Mutating a minibinder against a DUF1492 domain-containing protein

Target, a DUF1492 domain-containing protein: MTKKELQRIYLLDLRISADIKELEKLNSLKYSIRSPSDFGEKVQSSVRNDNDLIEKIVDLETKINRNISELINLREDYKKKISDVDEEYGILLNLRYIQCLKWHEIAKIMHRSVEMIYKMHGKALNLIKDL

Starting binder: LNEQIMSLLAAFLKIPNASPKSKKFARRIYDALQNGENPSPKDLYKAVKYAFRFLGGDDAADEEEEEEEE

Structure prediction before any mutation:
Amino acid sequence: MTKKELQRIYLLDLRISADIKELEKLNSLKYSIRSPSDFGEKVQSSVRNDNDLIEKIVDLETKINRNISELINLREDYKKKISDVDEEYGILLNLRYIQCLKWHEIAKIMHRSVEMIYKMHGKALNLIKDL
Amino acid sequence: LNEQIMSLLAAFLKIPNASPKSKKFARRIYDALQNGENPSPKDLYKAVKYAFRFLGGDDAADEEEEEEEE
């Protein structure tokens, strides 16, 4: 099991967060669209002129929901693989790659310095290399 | 999707040491899904992230939570 495989959860989480921000922008545009350069009441009459925007919103919602489902699946798969690692190293990997915590948060939880957490992370990656 | 999330949230709500605020939010989302409603993707993601923090073996480490006990 490689660092790239562990990072898939982290990267998917970032994708979902970014897509949610985009969805919020599209929804805001839906309610207050001013047309590209001209203001007209037709931008307020949402039915016919907003179909493309509504379709984009629905498509993005579907993508986000699908990626959330994938995130749940990946978490379960990697949680099982990481659970076979020695207790303290397995806890660190879970906090970092399954729960997606920052290094400072992990250090606080494990009652270690950030420097020690970095060293333990390197050893943990070596332990999972053959998994 | 909704069944996956409902199953995850049901397990999360059984955890006694999860923060009351996160459990209230998660219960609201769970009830919405059970009633056939469609919570926003943002709310679904929030609920899932709360459950991940507590179901992953991290038990409210950054939230001492007892704040309303004053």

All structures and binding effects here were computed, and only experiments could confirm them.

The first mutant was L8->F + D58->G. Binder L8 rested on target I72, while D58 lay in a loop without a steady partner. Predicted binding was essentially unchanged, so the starting binder remained the template. F8 still met only I72, which suggested that the ring added little.

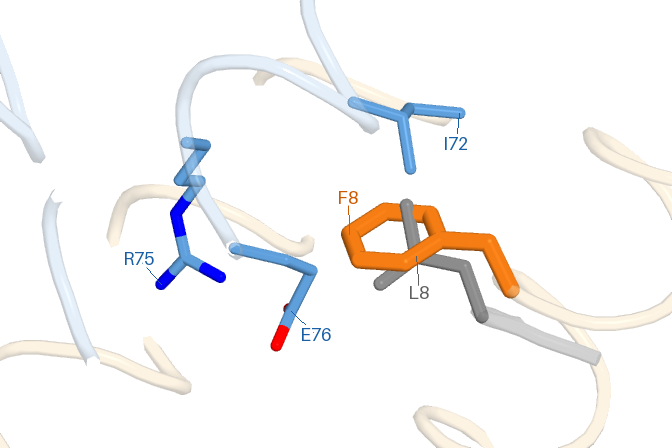
L8->F near target I72, R75 and E76, with the old side chain gray, the new one orange and target residues blue. Each close-up shows one of several predicted models, with close polar atoms joined by dashes; some don't hold up in repeat predictions, and the text doesn't count them.

Next came Q4->V + A11->R in helix 1. Q4 hydrogen-bonded to target S69 and N73, and A11 made no lasting contact. The pair was predicted to boost binding and became the template. V4 packed against target S69 and I72, and R11 formed a salt bridge with target E76. The nonpolar packing, the charge pair or both may have helped.

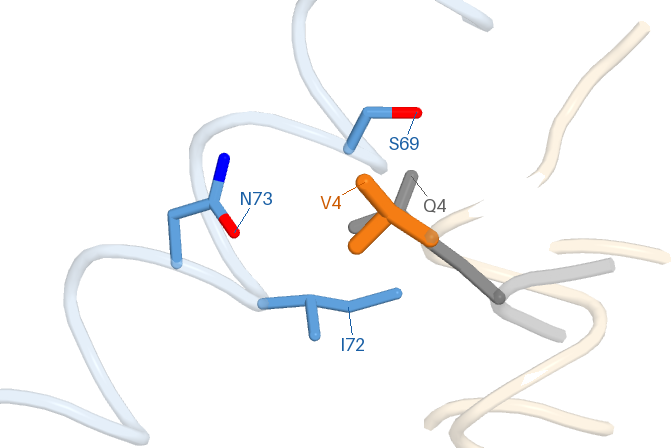
Q4->V beside target S69, I72 and N73.

P41->Y + K42->H + Y45->M changed helix 3. P41 sat against target L23, E61 and I64, K42 paired with target E24, and Y45 covered target I16, I20 and I68 while hydrogen-bonding to D13 and S17. This mutant underperformed badly in silico. It could not be placed reliably, so lost polar contacts and crowding at position 41 were only guesses at the cause.

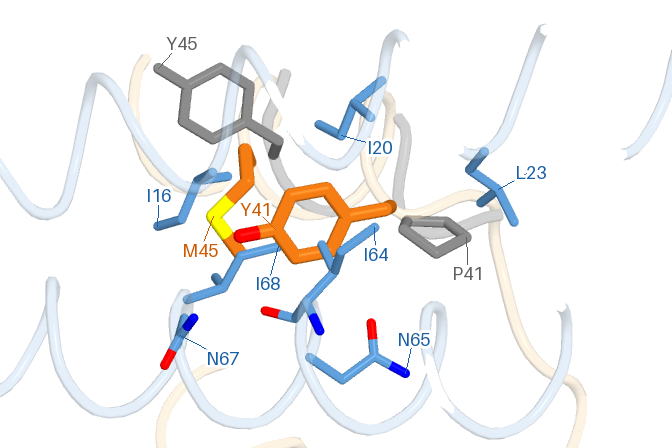
P41->Y + Y45->M, overlaid on the template's pose, near target I16, I20, L23 and I64.

In I5->Y + K42->N + L55->S, the old residues met target I68, E24 and K79 respectively, L55 through a backbone hydrogen bond. By the model, binding became much less likely. Y5 reached target I68, I72 and the N65 backbone, but N42 kept only its packing on target I20, and S55 had no steady partner. Losing the salt bridge plausibly contributed.

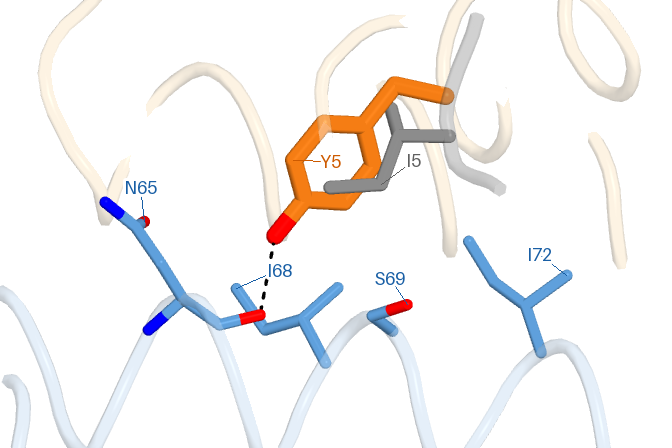
I5->Y among target N65, I68, S69 and I72.

I5->V + F52->A + A61->L replaced I5 on target I68, F52 on target L71, I72 and R75, and the unengaged A61 in helix 4. The combination was predicted to diminish binding sharply. The binder shifted, V5 only grazed target I72, and A52 retained just R75. New packing of L61 on target I91 and I109 apparently could not compensate for the thinner hydrophobic center.

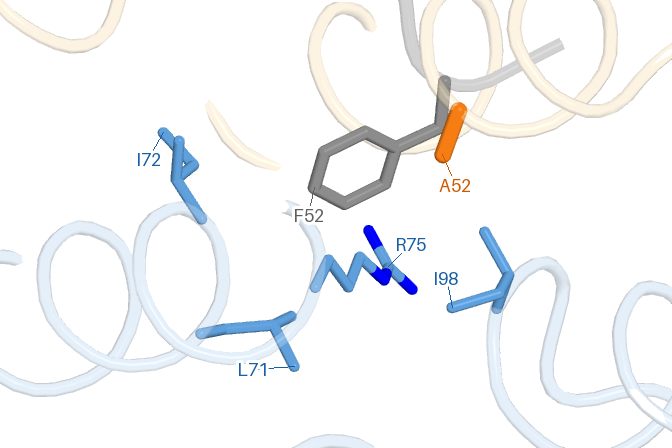
F52->A facing target L71, I72, R75 and I98.

S22->R + G56->D followed. S22 in helix 2 had no stable contact, and G56 in helix 3 brushed target K79. The mutant outperformed the template in silico, and both replacements were carried forward. D56 formed salt bridges with target R75 and K79 and leaned on Q99. Since R22 found no partner, the aspartate was the likelier source of the gain.

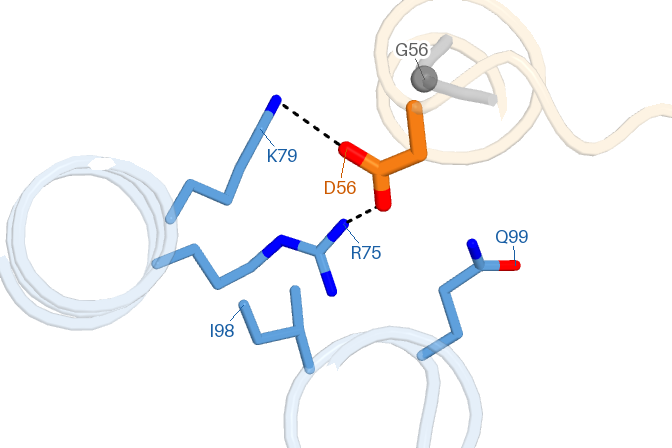
G56->D near target R75, K79 and Q99, with the old binder overlaid on the new pose.

L8->Y + K46->R altered one residue lying on target I72 and another with no steady contact. The model found binding about equally likely, and the template stayed. Y8 still lay on I72 and R46 remained free, so an aromatic ring at position 8 again seemed to offer nothing extra.

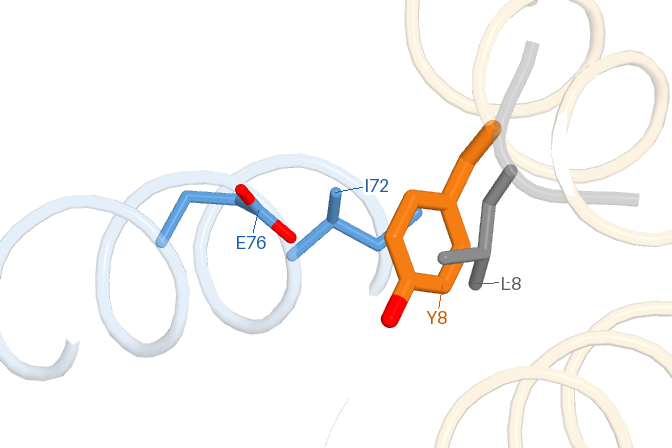
L8->Y beside target I72 and E76.

R11->M + F52->Y involved the partner of target E76 and the ring on target L71, I72 and R75. It was predicted to diminish binding greatly. Y52 kept that packing and added a hydrogen bond to the I72 backbone, whereas M11 lost the salt bridge and the binder's N-terminus shed contacts. The missing charge was a plausible cause, though a poorly accommodated hydroxyl could not be excluded.

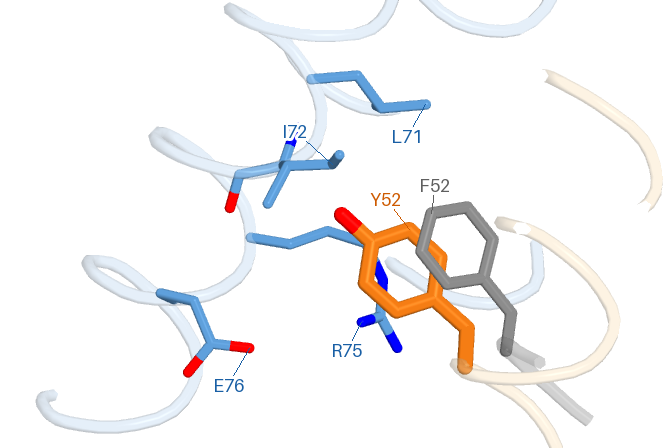
F52->Y against target L71, I72, R75 and E76.

In L8->F + D56->T, L8 had touched target I72 and D56 had bridged target R75 and K79. The mutant was far less likely to bind, by the model. F8 stayed on I72, but T56 lost both salt bridges and only skimmed target Q99. As F8 had seemed harmless earlier, this pointed to the carboxylate at position 56.

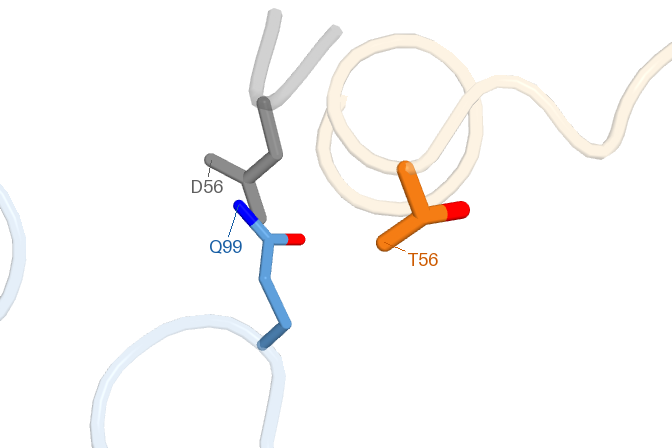
D56->T near target Q99, with the old binder overlaid on the new pose.

V4->L + L44->V exchanged aliphatic side chains where V4 contacted target S69 and I72 and L44 grazed target N65 and I68. It performed about like the template in silico and was not adopted. L4 lost I72 while V44 settled onto I68, changes that may have offset each other.

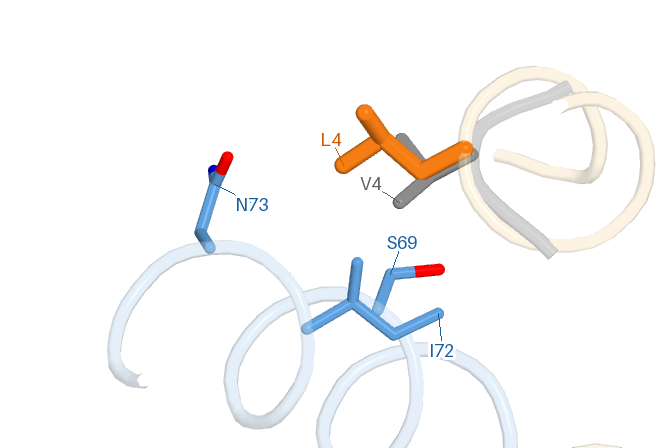
V4->L beside target S69, I72 and N73.

I5->L + L44->Y changed two neighbors of target I68, with I5 packed against it and L44 just reaching it. The mutant underperformed severely in silico. No dependable pose emerged, though a tyrosine may have been too bulky at position 44.

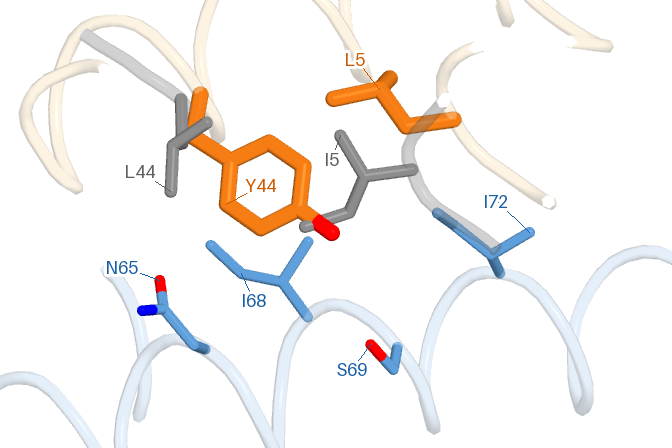
I5->L + L44->Y near target N65, I68, S69 and I72.

P41->W + L55->Q replaced the proline on target L23, E61 and I64 and a leucine lightly touching target K79. By the model, the result was much less likely to bind. W41 spread onto target N65 and I68, but the binder moved and its L1 and V4 lost contacts with target S69. The large indole may have levered helix 1 out of place.

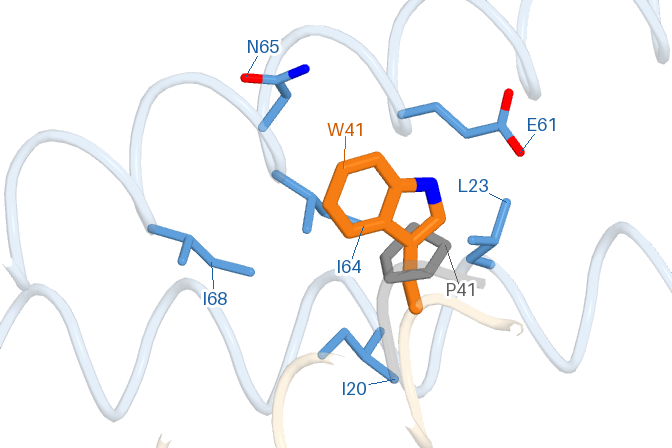
P41->W among target L23, E61, I64, N65 and I68.

P41->Q + D56->H changed the same proline along with the aspartate paired with target R75 and K79. This was predicted to diminish binding. Q41 kept the proline's contacts and hydrogen-bonded to target N65, while H56 packed on R75 and K79 and hydrogen-bonded to target E76. These bonds probably did not make up for the lost salt bridges.

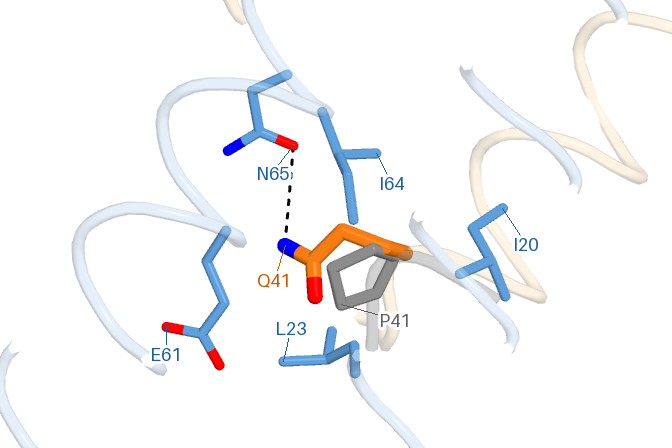
P41->Q near target L23, E61, I64 and N65.

In L1->F + I5->L + K49->Q, L1 had contacted target N65, R66 and S69, I5 had lain on target I68, and K49 had paired with target D13. The mutant underperformed by a wide margin in silico. F1 lost R66, L5 moved to target I72, and Q49 held D13 by only a hydrogen bond. Either the rearranged packing or the lost charge could have been responsible.

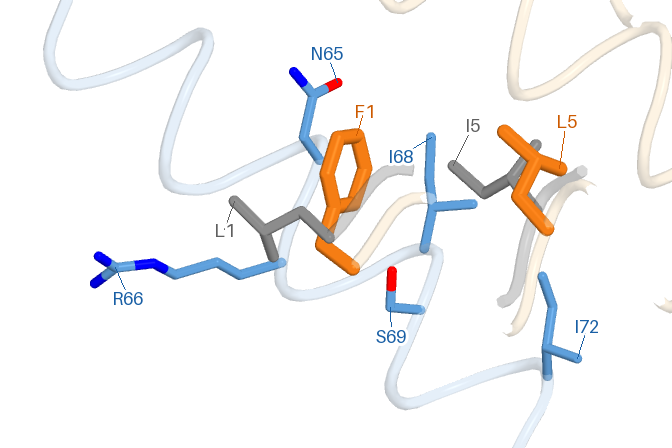
L1->F + I5->L along target N65, R66, I68, S69 and I72.

P41->R + K49->A replaced the proline beside target L23 and I64 and the lysine opposite target D13. Binding became far less likely, by the model, and the pose was too uncertain to interpret. Alanine could not have kept the salt bridge, and arginine may have fitted poorly in the proline's place.

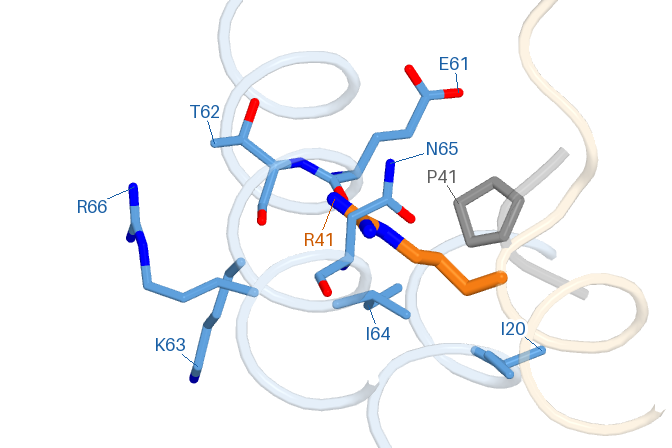
P41->R, overlaid on the template's pose, near target I20, E61, I64 and N65.

L44->F + L55->A altered two marginal contacts, L44 with target N65 and I68 and L55 with target K79. The pair was predicted to diminish binding strongly. Without a trustworthy pose there were no contacts to explain this, but the parallel with Y44 suggested too little room for a ring.

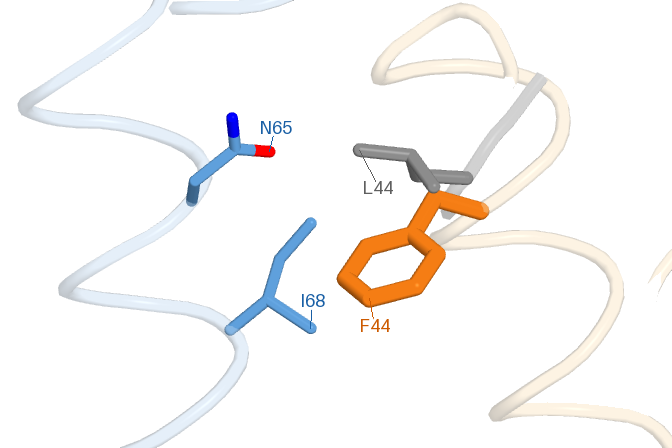
L44->F beside target N65 and I68.

L1->D + M6->I + L44->I changed L1 on target N65, R66 and S69, the unengaged M6, and L44 at the edge of target I68. It outperformed the template in silico and took its place. D1 kept only the backbone hydrogen bond with S69, I6 had no steady partner, I44 packed on I68, and binder V4 gained target N73. Snugger packing may have helped, but V44 had reached I68 in a mutant with no net gain, so no single replacement could be credited.

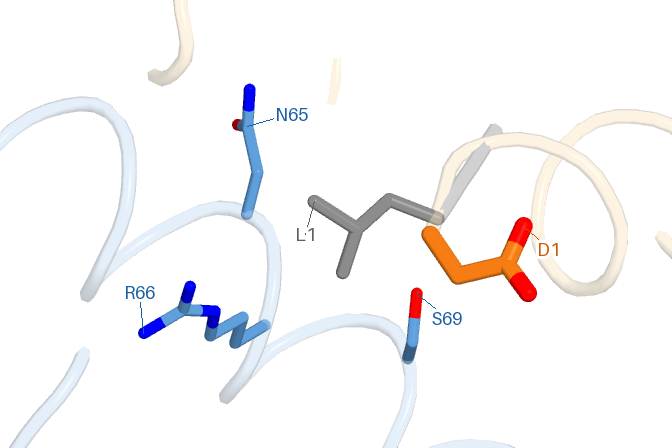
L1->D near target N65, R66 and S69.

K46->R + E63->A replaced binder residues in helices 3 and 4, neither in steady contact with the target. Predicted binding was about the same, and the template was retained. The new side chains also found no partners, which probably explained the indifference.

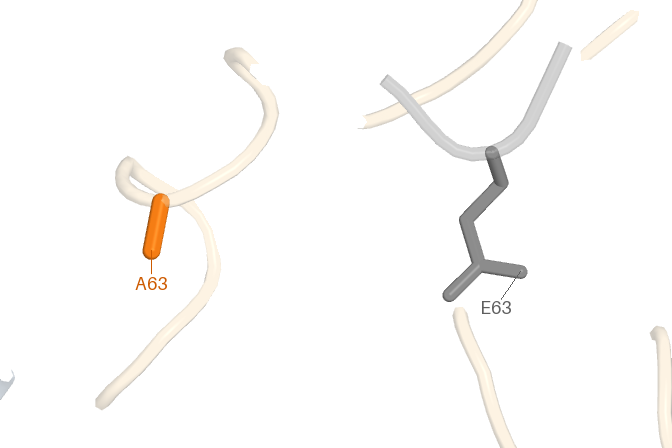
E63->A, with the old binder overlaid on the new pose and no target residue near enough to draw.

The best design carried Q4->V + A11->R + S22->R + G56->D + L1->D + M6->I + L44->I. It far outperformed the starting binder in silico, and its interface was modelled with confidence.

Final binder: DNEVIISLLARFLKIPNASPKRKKFARRIYDALQNGENPSPKDIYKAVKYAFRFLDGDDAADEEEEEEEE

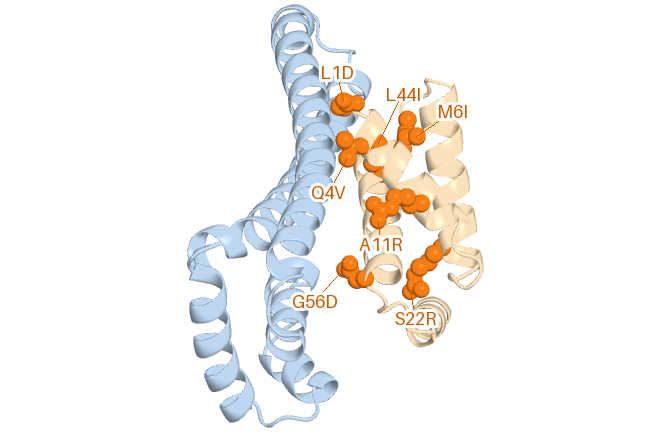
The final complex, with the target pale blue, the binder pale orange and side chains that differ from the start as orange spheres.

The predictions favored a hydrophobic center on target I68 and I72, covered by aliphatic side chains at binder V4, I5, L8, I44 and V48. Two binder rings extended it, F52 on target L71, I72 and R75, and Y45 on target I16 and I20, with hydrogen bonds to D13 and S17. The compact P41 fitted against target L23, E61 and I64. Around this center, the model preferred complementary charges, with binder R11, K42 and K49 opposite target E76, E24 and D13, and binder D56 between target R75 and K79.

Rings at binder position 8 and replacements at 46, 58 and 63 appeared tolerable but unhelpful. The predictions argued against removing those salt bridges, putting bulky residues at 41 or aromatic ones at 44, and replacing I5 or F52, although each of these lessons came from mutants carrying more than one replacement.